Nanobody variants against a heavy metal-associated domain

The starting design is a 124-residue nanobody that sits across a helix and a neighbouring strand of its target, a heavy metal-associated domain-containing protein from Microbacteriaceae.

Target sequence: MTTWTGPVNGLTCNGCVTTVTETLIGLDGVDSVDVDLAPGKTSTVTAHGTRELSDAEVGASLSAVGAFSIAH

Starting design: EVQLLESGGGEVQPGGSLRLSCAASGFTIRDYVMSWYRQAPGKQREWVSIILTDGTTRYAESVKGRFTISRDNAKNTLYLQMSSLRAEDTAVYYCARFDTFYSGDRTRLEPSYWGQGTLVTVKP

Modelled complex:
Amino acid sequence: MTTWTGPVNGLTCNGCVTTVTETLIGLDGVDSVDVDLAPGKTSTVTAHGTRELSDAEVGASLSAVGAFSIAH
Amino acid sequence: EVQLLESGGGEVQPGGSLRLSCAASGFTIRDYVMSWYRQAPGKQREWVSIILTDGTTRYAESVKGRFTISRDNAKNTLYLQMSSLRAEDTAVYYCARFDTFYSGDRTRLEPSYWGQGTLVTVKP
């Protein structure tokens, strides 16, 4: 089991959470996605699975579907 | 009542093909993220393929190019077309429906309903 957790900017509503969760669940080896939503702030996103994900892959996947970015 | 019923498993020679079906009832398959998993004897259940609500499909590297996930919304049925089968594909295959769970500001997307499984045996 592997886990990626990171702070993500751009989540402002429940619709954005759906987009983020479906985008990440579609990555190879991801079995579940968890979002702790902090509207107007940085939300914590966690992806669980069997493959190690990099910040680059996650960041690229999120930026392709909206104004989402991994916070520094 | 949500039900998933897998069928189409059986015995096949290496290089052969099978098509698995997952008949869904109690919900509309188009509205949910759906997936195939498999469990080989003595191993943990592993992800095989997924189809998202918008129709986007993804595959585990071990099956990419050999398996195709699809759905027929009119028949409310999920499919897994398997080709170029190998001995390592021997497993019980499960379809699963993903659900979204909410608790306060937390949201989790994960598989929540499972079928009973259909056995695929690829003879060595």
């Amino acid at each position: 089991m592997t886990t990626w957790t990171g702070p993500v900017n751009g989540l402002t509503c429940n619709g954005c959470v759906t987009t983020v969760t479906e985008t990440l669940i579609g990555l190879d080896g991801v079995d579940s996605v968890d979002v702790d939503l902090a509207p107007g702030k940085t939300s914590t996103v966690t992806a669980h699975g069997t493959r190690e994900l990099s910040d680059a892959e996650v960041g690229a996947s999120l930026s392709a579907v909206g104004a989402f970015s991994i916070a520094h | 009542e949500v039900q998933l019923l897998e069928s189409g498993g059986g015995e096949v020679q290496p290089g052969g093909s099978l098509r698995l079906s997952c008949a869904a009832s109690g919900f509309t398959i188009r509205d949910y993220v759906m997936s195939w998993y498999r469990q080989a004897p003595g191993k943990q259940r592993e992800w095989v393929s997924i189809i998202l609500t918008d129709g986007t499909t993804r595959y585990a590297e071990s099956v990419k190019g050999r398996f195709t996930i699809s759905r027929d919304n009119a028949k409310n049925t999920l499919y897994l077309q398997m080709s170029s089968l190998r001995a390592e594909d021997t497993a019980v295959y499960y379809c699963a429906r993903f659900d979204t769970f909410y608790s306060g500001d937390r949201t989790r997307l994960e598989p929540s309903y499972w079928g009973q499984g259909t056995l695929v045996t690829v003879k060595p």

All structures and outcomes here are computed predictions, plausible but not confirmed by measurement. Residues are numbered sequentially along each chain, not by an antibody scheme.

The binder's CDR3 runs alongside the strand, with D105, T107 and L109 making backbone hydrogen bonds to target L37, V35 and V33 respectively. On the helix side, binder I50, F98 and L109 gather around target I25, and binder T53 hydrogen-bonds to target E22. Framework residues Y37 and W47 meet target D31 and D28. Each variant is built from, and compared with, the incumbent, meaning the best design so far.

1. T107F replaces a CDR3 threonine that rests against target V17. The swap is predicted to boost binding, and the variant becomes the incumbent. The ring keeps that contact and also reaches target N14 and L37, while the backbone bond to target V35 holds. A more hydrophobic side chain probably suits this patch, even though binder R106 loses its salt bridge to target D34.

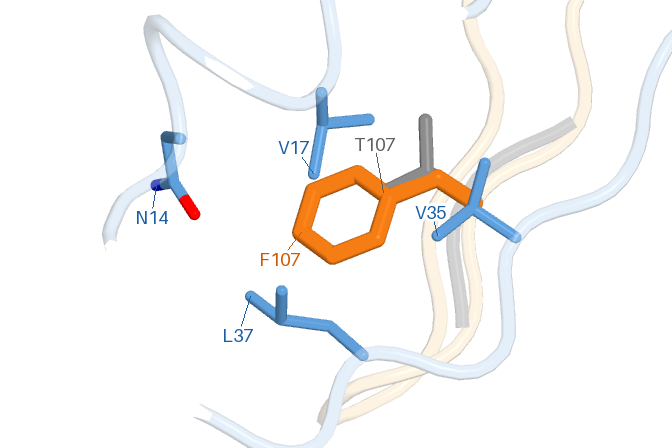
T107F beside target N14, V17, V35 and L37, with the old side chain gray, the new one orange and target residues blue. Here and below, any dashes link polar atoms that lie close in one sampled model; a bond that most other predictions lack is treated as absent in the text.

2. F107N puts a small amide in place of the ring covering target N14, V17 and L37. Predicted binding is far weaker, so F107 stays. The variant cannot be placed reliably on the target. A short polar group is probably a poor partner for valine and leucine.

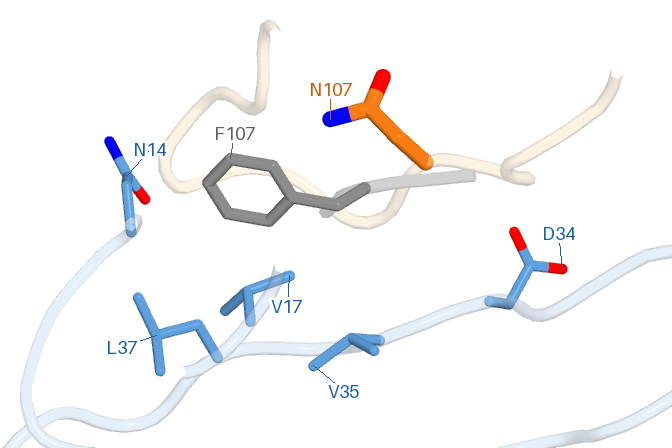
F107N with target N14, V17, D34, V35 and L37.

3. I50W/L109N/P111K alters CDR2 and CDR3. Binder I50 touches target I25, L109 lies against target T21, E22 and I25, and P111 grazes target D31. Together the swaps are predicted to diminish binding sharply, and they are dropped. No dependable bound arrangement emerges. Losing the leucine's packing or crowding the helix with tryptophan could each be responsible.

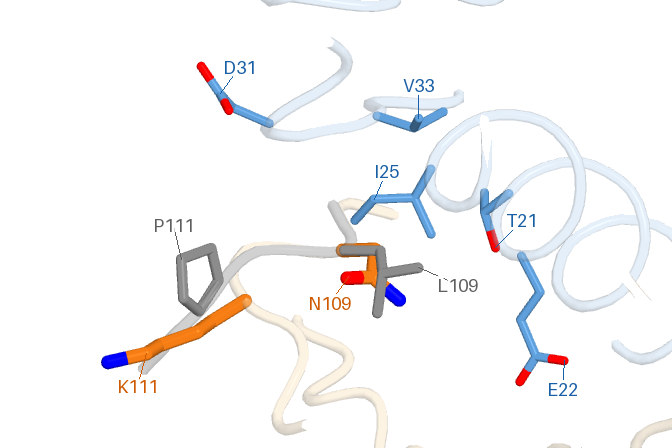
L109N and P111K with target T21, E22, I25, D31 and V33.

4. D105W changes a CDR3 aspartate that contacts target L37 and bonds to its backbone. Predicted binding is essentially unchanged, and D105 is retained. Tryptophan preserves both interactions and adds contact with target P39. This position may contribute mostly through its backbone, which either residue supplies.

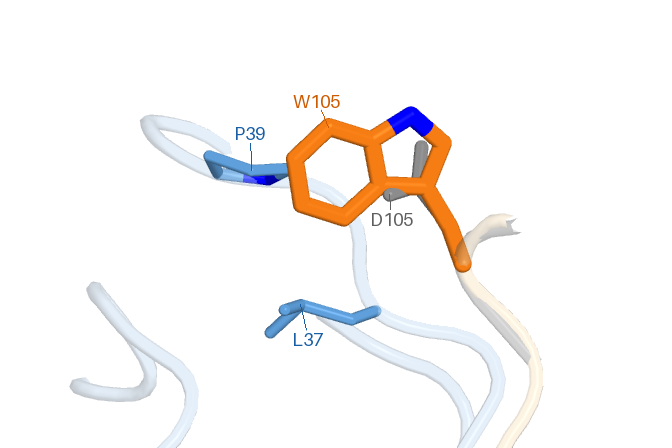
D105W with target L37 and P39.

5. I29V/T56N/F98H combines swaps at I29 and T56, neither in steady contact with the target, with one at F98, which leans on target I25. Predicted binding stays about level, and the incumbent stands. H98 still meets I25, suggesting that another flat ring can do the same job.

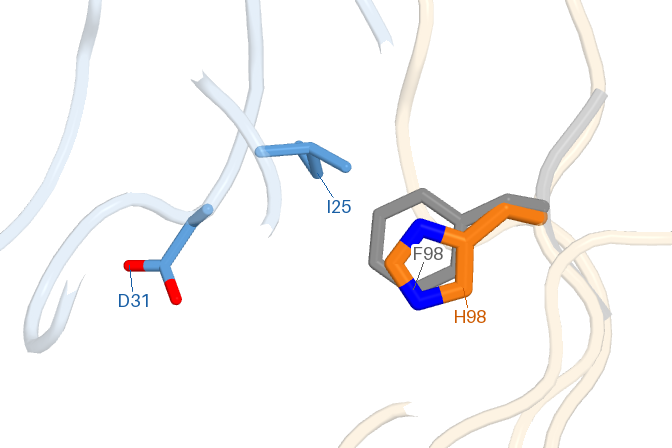
F98H with target I25 and D31.

6. R106L/R108N/L109V rewrites the CDR3 stretch along the strand. Binder R106 touches target D36, R108 hydrogen-bonds to target S32 and forms a salt bridge with target D34, and L109 sits against the helix. Predicted binding is greatly reduced, and the variant is set aside. Its placement is too uncertain to give contacts. Removing positive charge beside an acidic strand and shortening the leucine are both plausible causes.

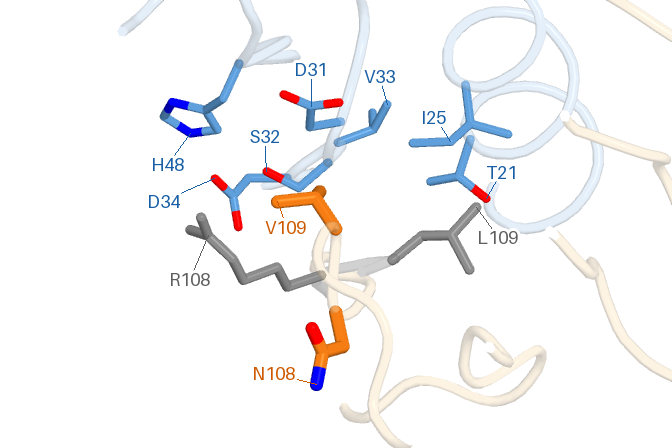
L109V and R108N, overlaid on the earlier design's pose, with target T21, I25, D31, S32, V33, D34 and H48.

7. T53Y/F98I/E110R replaces the threonine bonded to target E22, the ring on target I25 and a glutamate that brushes target D31 and S32. Much weaker binding is predicted, so none is kept. The model settles on no trustworthy complex. Tyrosine may be too long to reproduce the threonine's hydrogen bond, but its effect cannot be separated from the others.

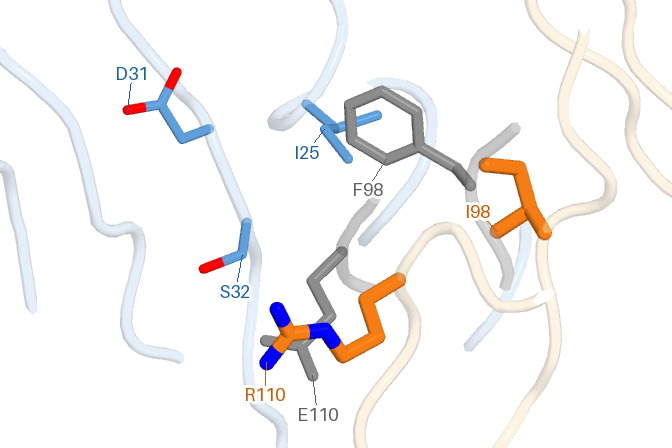
E110R and F98I with target I25, D31 and S32.

8. P111A removes a CDR3 proline that only skims target D31. Predicted binding is improved, giving a new incumbent with T107F/P111A. Alanine makes no lasting target contact, so contacts do not explain the gain. Releasing proline's backbone constraint may let the loop settle more comfortably.

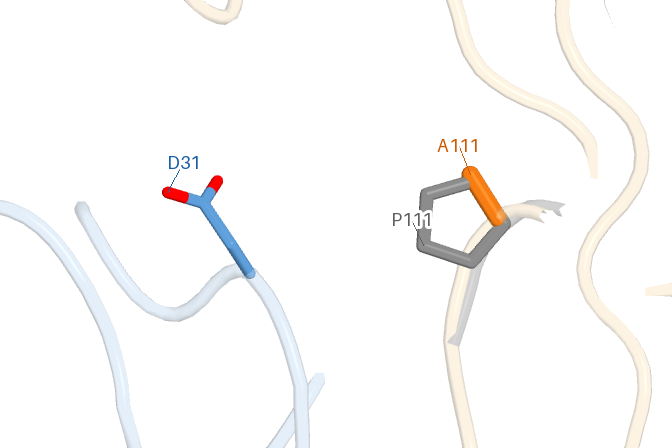
P111A with target D31.

9. S103D/F107T/A111P changes S103 and A111, both without steady target contacts, and F107, which covers target N14, V17 and L37. Predicted binding falls steeply, and the incumbent remains. T107 reaches only V17 of that patch, D103 finds no partner and P111 again grazes target D31. Binder L52, D105 and R108 also lose packing against target G26, L37 and D34 respectively. Undoing both earlier gains probably accounts for much of the drop, leaving the role of S103D unknown.

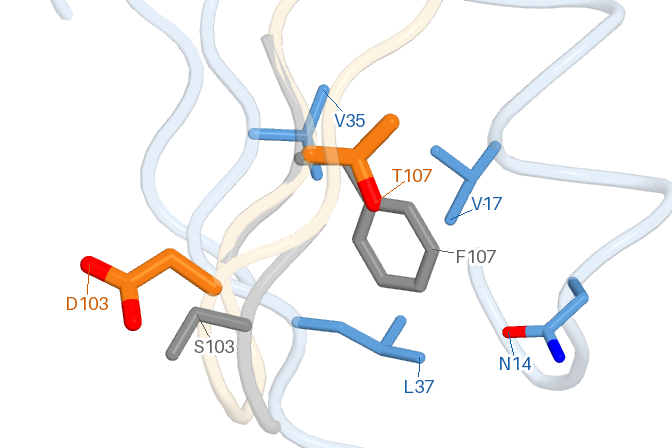
F107T and S103D with target N14, V17, V35 and L37.

10. F107M exchanges the ring on target N14, V17 and L37 for a flexible hydrophobic chain. This is predicted to diminish binding and is not carried forward. Methionine keeps target V17 but touches T21 instead of N14 and L37, and binder L52 loses contact with target G26. Hydrophobicity alone seems insufficient here, and shape may matter too.

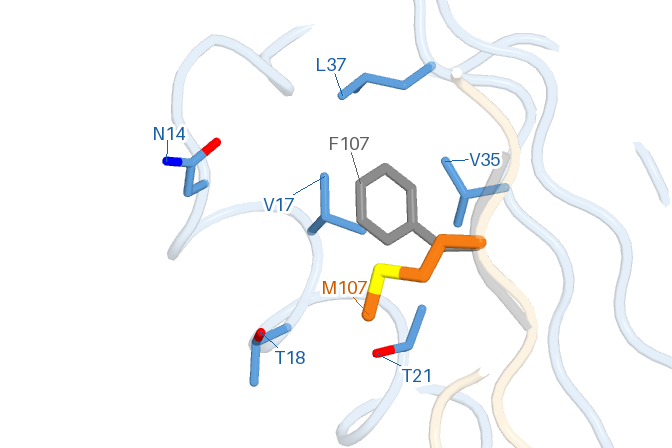
F107M with target N14, V17, T18, T21, V35 and L37.

11. R58F replaces a CDR2 arginine lying against target G26. There is little change in predicted binding, and the incumbent holds. Phenylalanine also rests on G26, while nearby contacts shuffle: binder L52 moves from target G26 to E22, and binder E61 gains a backbone hydrogen bond with target D28. The arginine's charge appears dispensable.

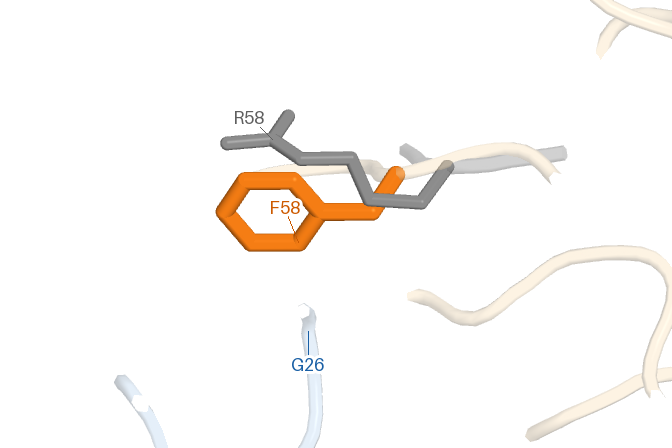
R58F with target G26.

12. L52V/R58I/F107M shortens the CDR2 residues L52 and R58, both on target G26, and replaces the ring on target N14, V17 and L37. Predicted binding is much weaker, and the swaps are discarded. The binder has no well-defined position on the target. F107M was unfavourable alone, and the larger loss here suggests that the CDR2 swaps add a cost.

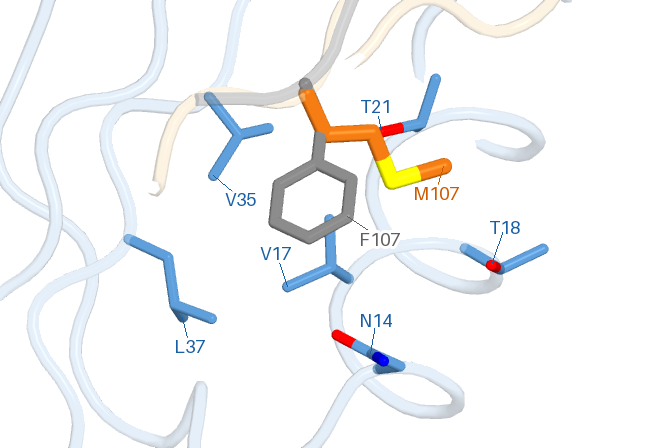
F107M with target N14, V17, T18, T21, V35 and L37.

13. F107V puts a small branched side chain where the ring meets target N14, V17 and L37. Predicted binding is about the same, so F107 remains. Valine keeps just the V17 contact and the backbone bond to target V35, which implies that the ring's wider reach is not essential. Since valine resembles the original threonine with a methyl in place of the hydroxyl, a nonpolar surface against V17 may matter more than size.

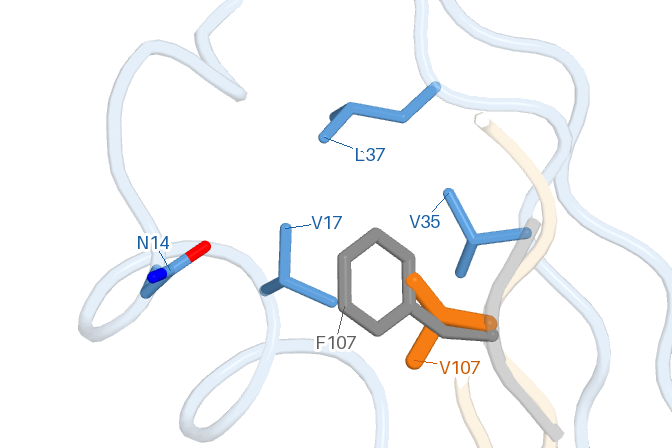
F107V with target N14, V17, V35 and L37.

14. V33I/D105E/E110R alters binder V33, which touches target E22, along with D105 on target L37 and E110 at the fringe of target D31 and S32. The combination is predicted to diminish binding severely and is dropped. I33 and E105 keep their predecessors' contacts and R110 settles against target S32, but binder T53 loses its hydrogen bond and packing with target E22. That loss may be the cause, perhaps through crowding by the larger I33, though no swap is tested alone.

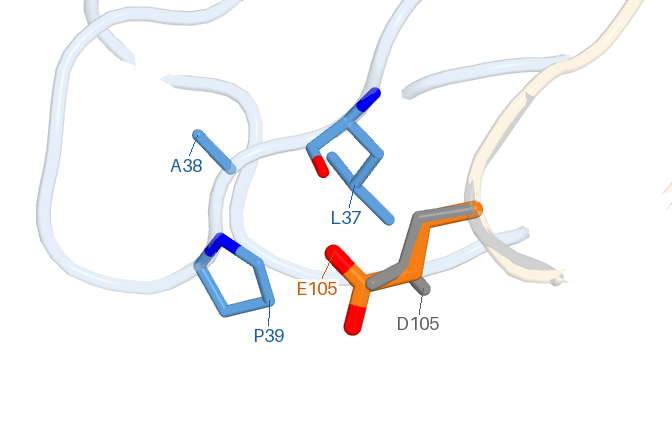
D105E with target L37, A38 and P39.

15. F107R brings a long, charged side chain to the ring's site on target N14, V17 and L37. Predicted binding is effectively unchanged, and the incumbent is kept. Arginine lies against V17 and hydrogen-bonds to N14, with the backbone pairing intact. Its hydrocarbon stem probably supplies the nonpolar contact while its tip finds a polar partner.

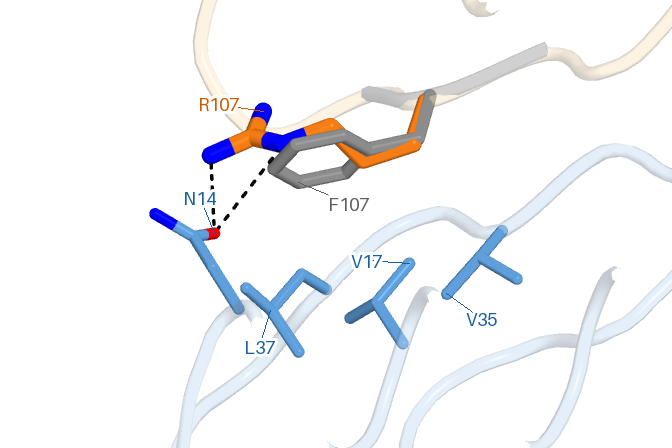
F107R with target N14, V17, V35 and L37.

16. R58N/T100H/F101Y changes the arginine on target G26 and CDR3 residues T100 and F101, which have no consistent target contact. Predicted binding is stronger, and all three swaps enter the incumbent. N58 hydrogen-bonds to the backbone of target G26. H100 fits against target T18 and E22 and hydrogen-bonds to E22, while Y101 remains unengaged. The new polar contacts along the helix are the likely source of the gain, but no single swap can be credited.

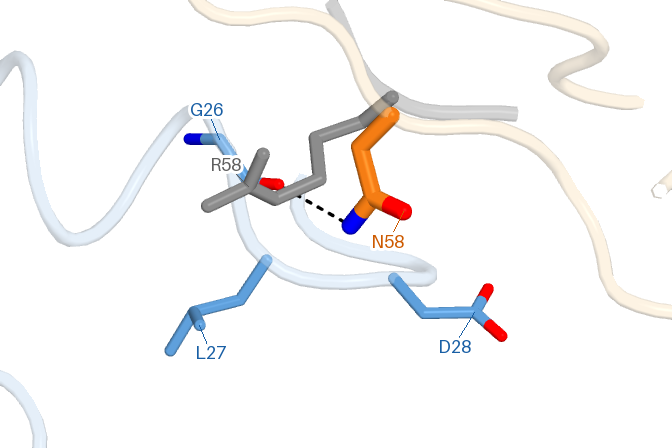
R58N with target G26, L27 and D28.

17. I50Y enlarges a CDR2 isoleucine seated on target I25 and G26. Predicted binding is sharply reduced, so I50 stays. Tyrosine touches the same residues, and binder L52 and E110 gain contact with target E22 and S32, so the contacts do not account for the loss. The ring may be too bulky here, or its hydroxyl costly to bury.

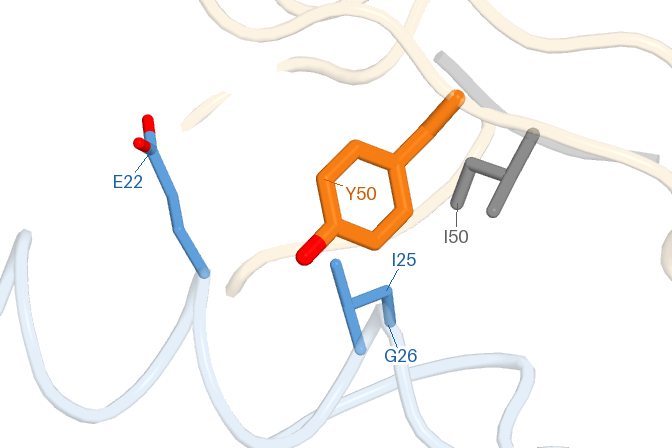
I50Y with target E22, I25 and G26.

The best design overall is variant 16, which carries R58N/T100H/F101Y/T107F/P111A. Its predicted binding is far stronger than that of the starting design, and its interface is modelled with confidence.

Final design: EVQLLESGGGEVQPGGSLRLSCAASGFTIRDYVMSWYRQAPGKQREWVSIILTDGTTNYAESVKGRFTISRDNAKNTLYLQMSSLRAEDTAVYYCARFDHYYSGDRFRLEASYWGQGTLVTVKP

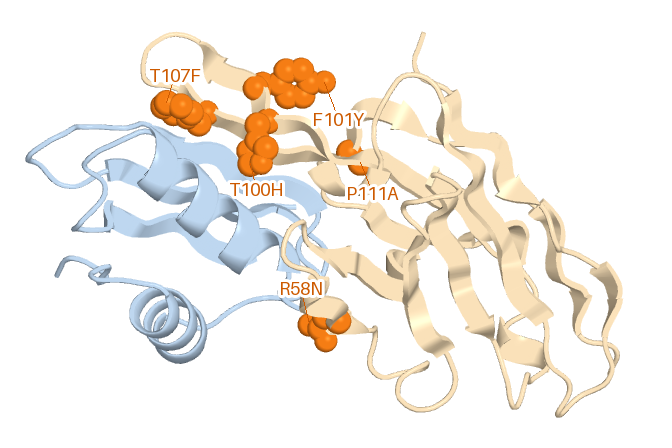
The whole final complex, with the target pale blue, the binder pale orange and side chains that differ from the start as orange spheres.

The predictions favour a binder whose CDR3 backbone pairs with target V33, V35 and L37 while its side chains cover the adjacent helix. At binder position 107 they favour phenylalanine against target V17, with valine or arginine about as good, methionine and threonine poorer, and asparagine much poorer. Around target I25, the favoured design keeps aliphatic I50 and L109 and a ring at 98, while its R106 and R108 pair with the acidic target D36 and D34.

Along the helix, the predictions favour hydrogen-bonding side chains: binder T53 and H100 for target E22, and N58 for the backbone of target G26. Alanine is preferred to proline at binder position 111, and position 105 tolerates even tryptophan. The changes to avoid are tyrosine at 50 and short polar residues at 107. Evidence from combined swaps alone also argues against shrinking L109 or making it polar, removing the arginines along the strand, reversing the charge of binder E110, or disturbing the bond between T53 and target E22.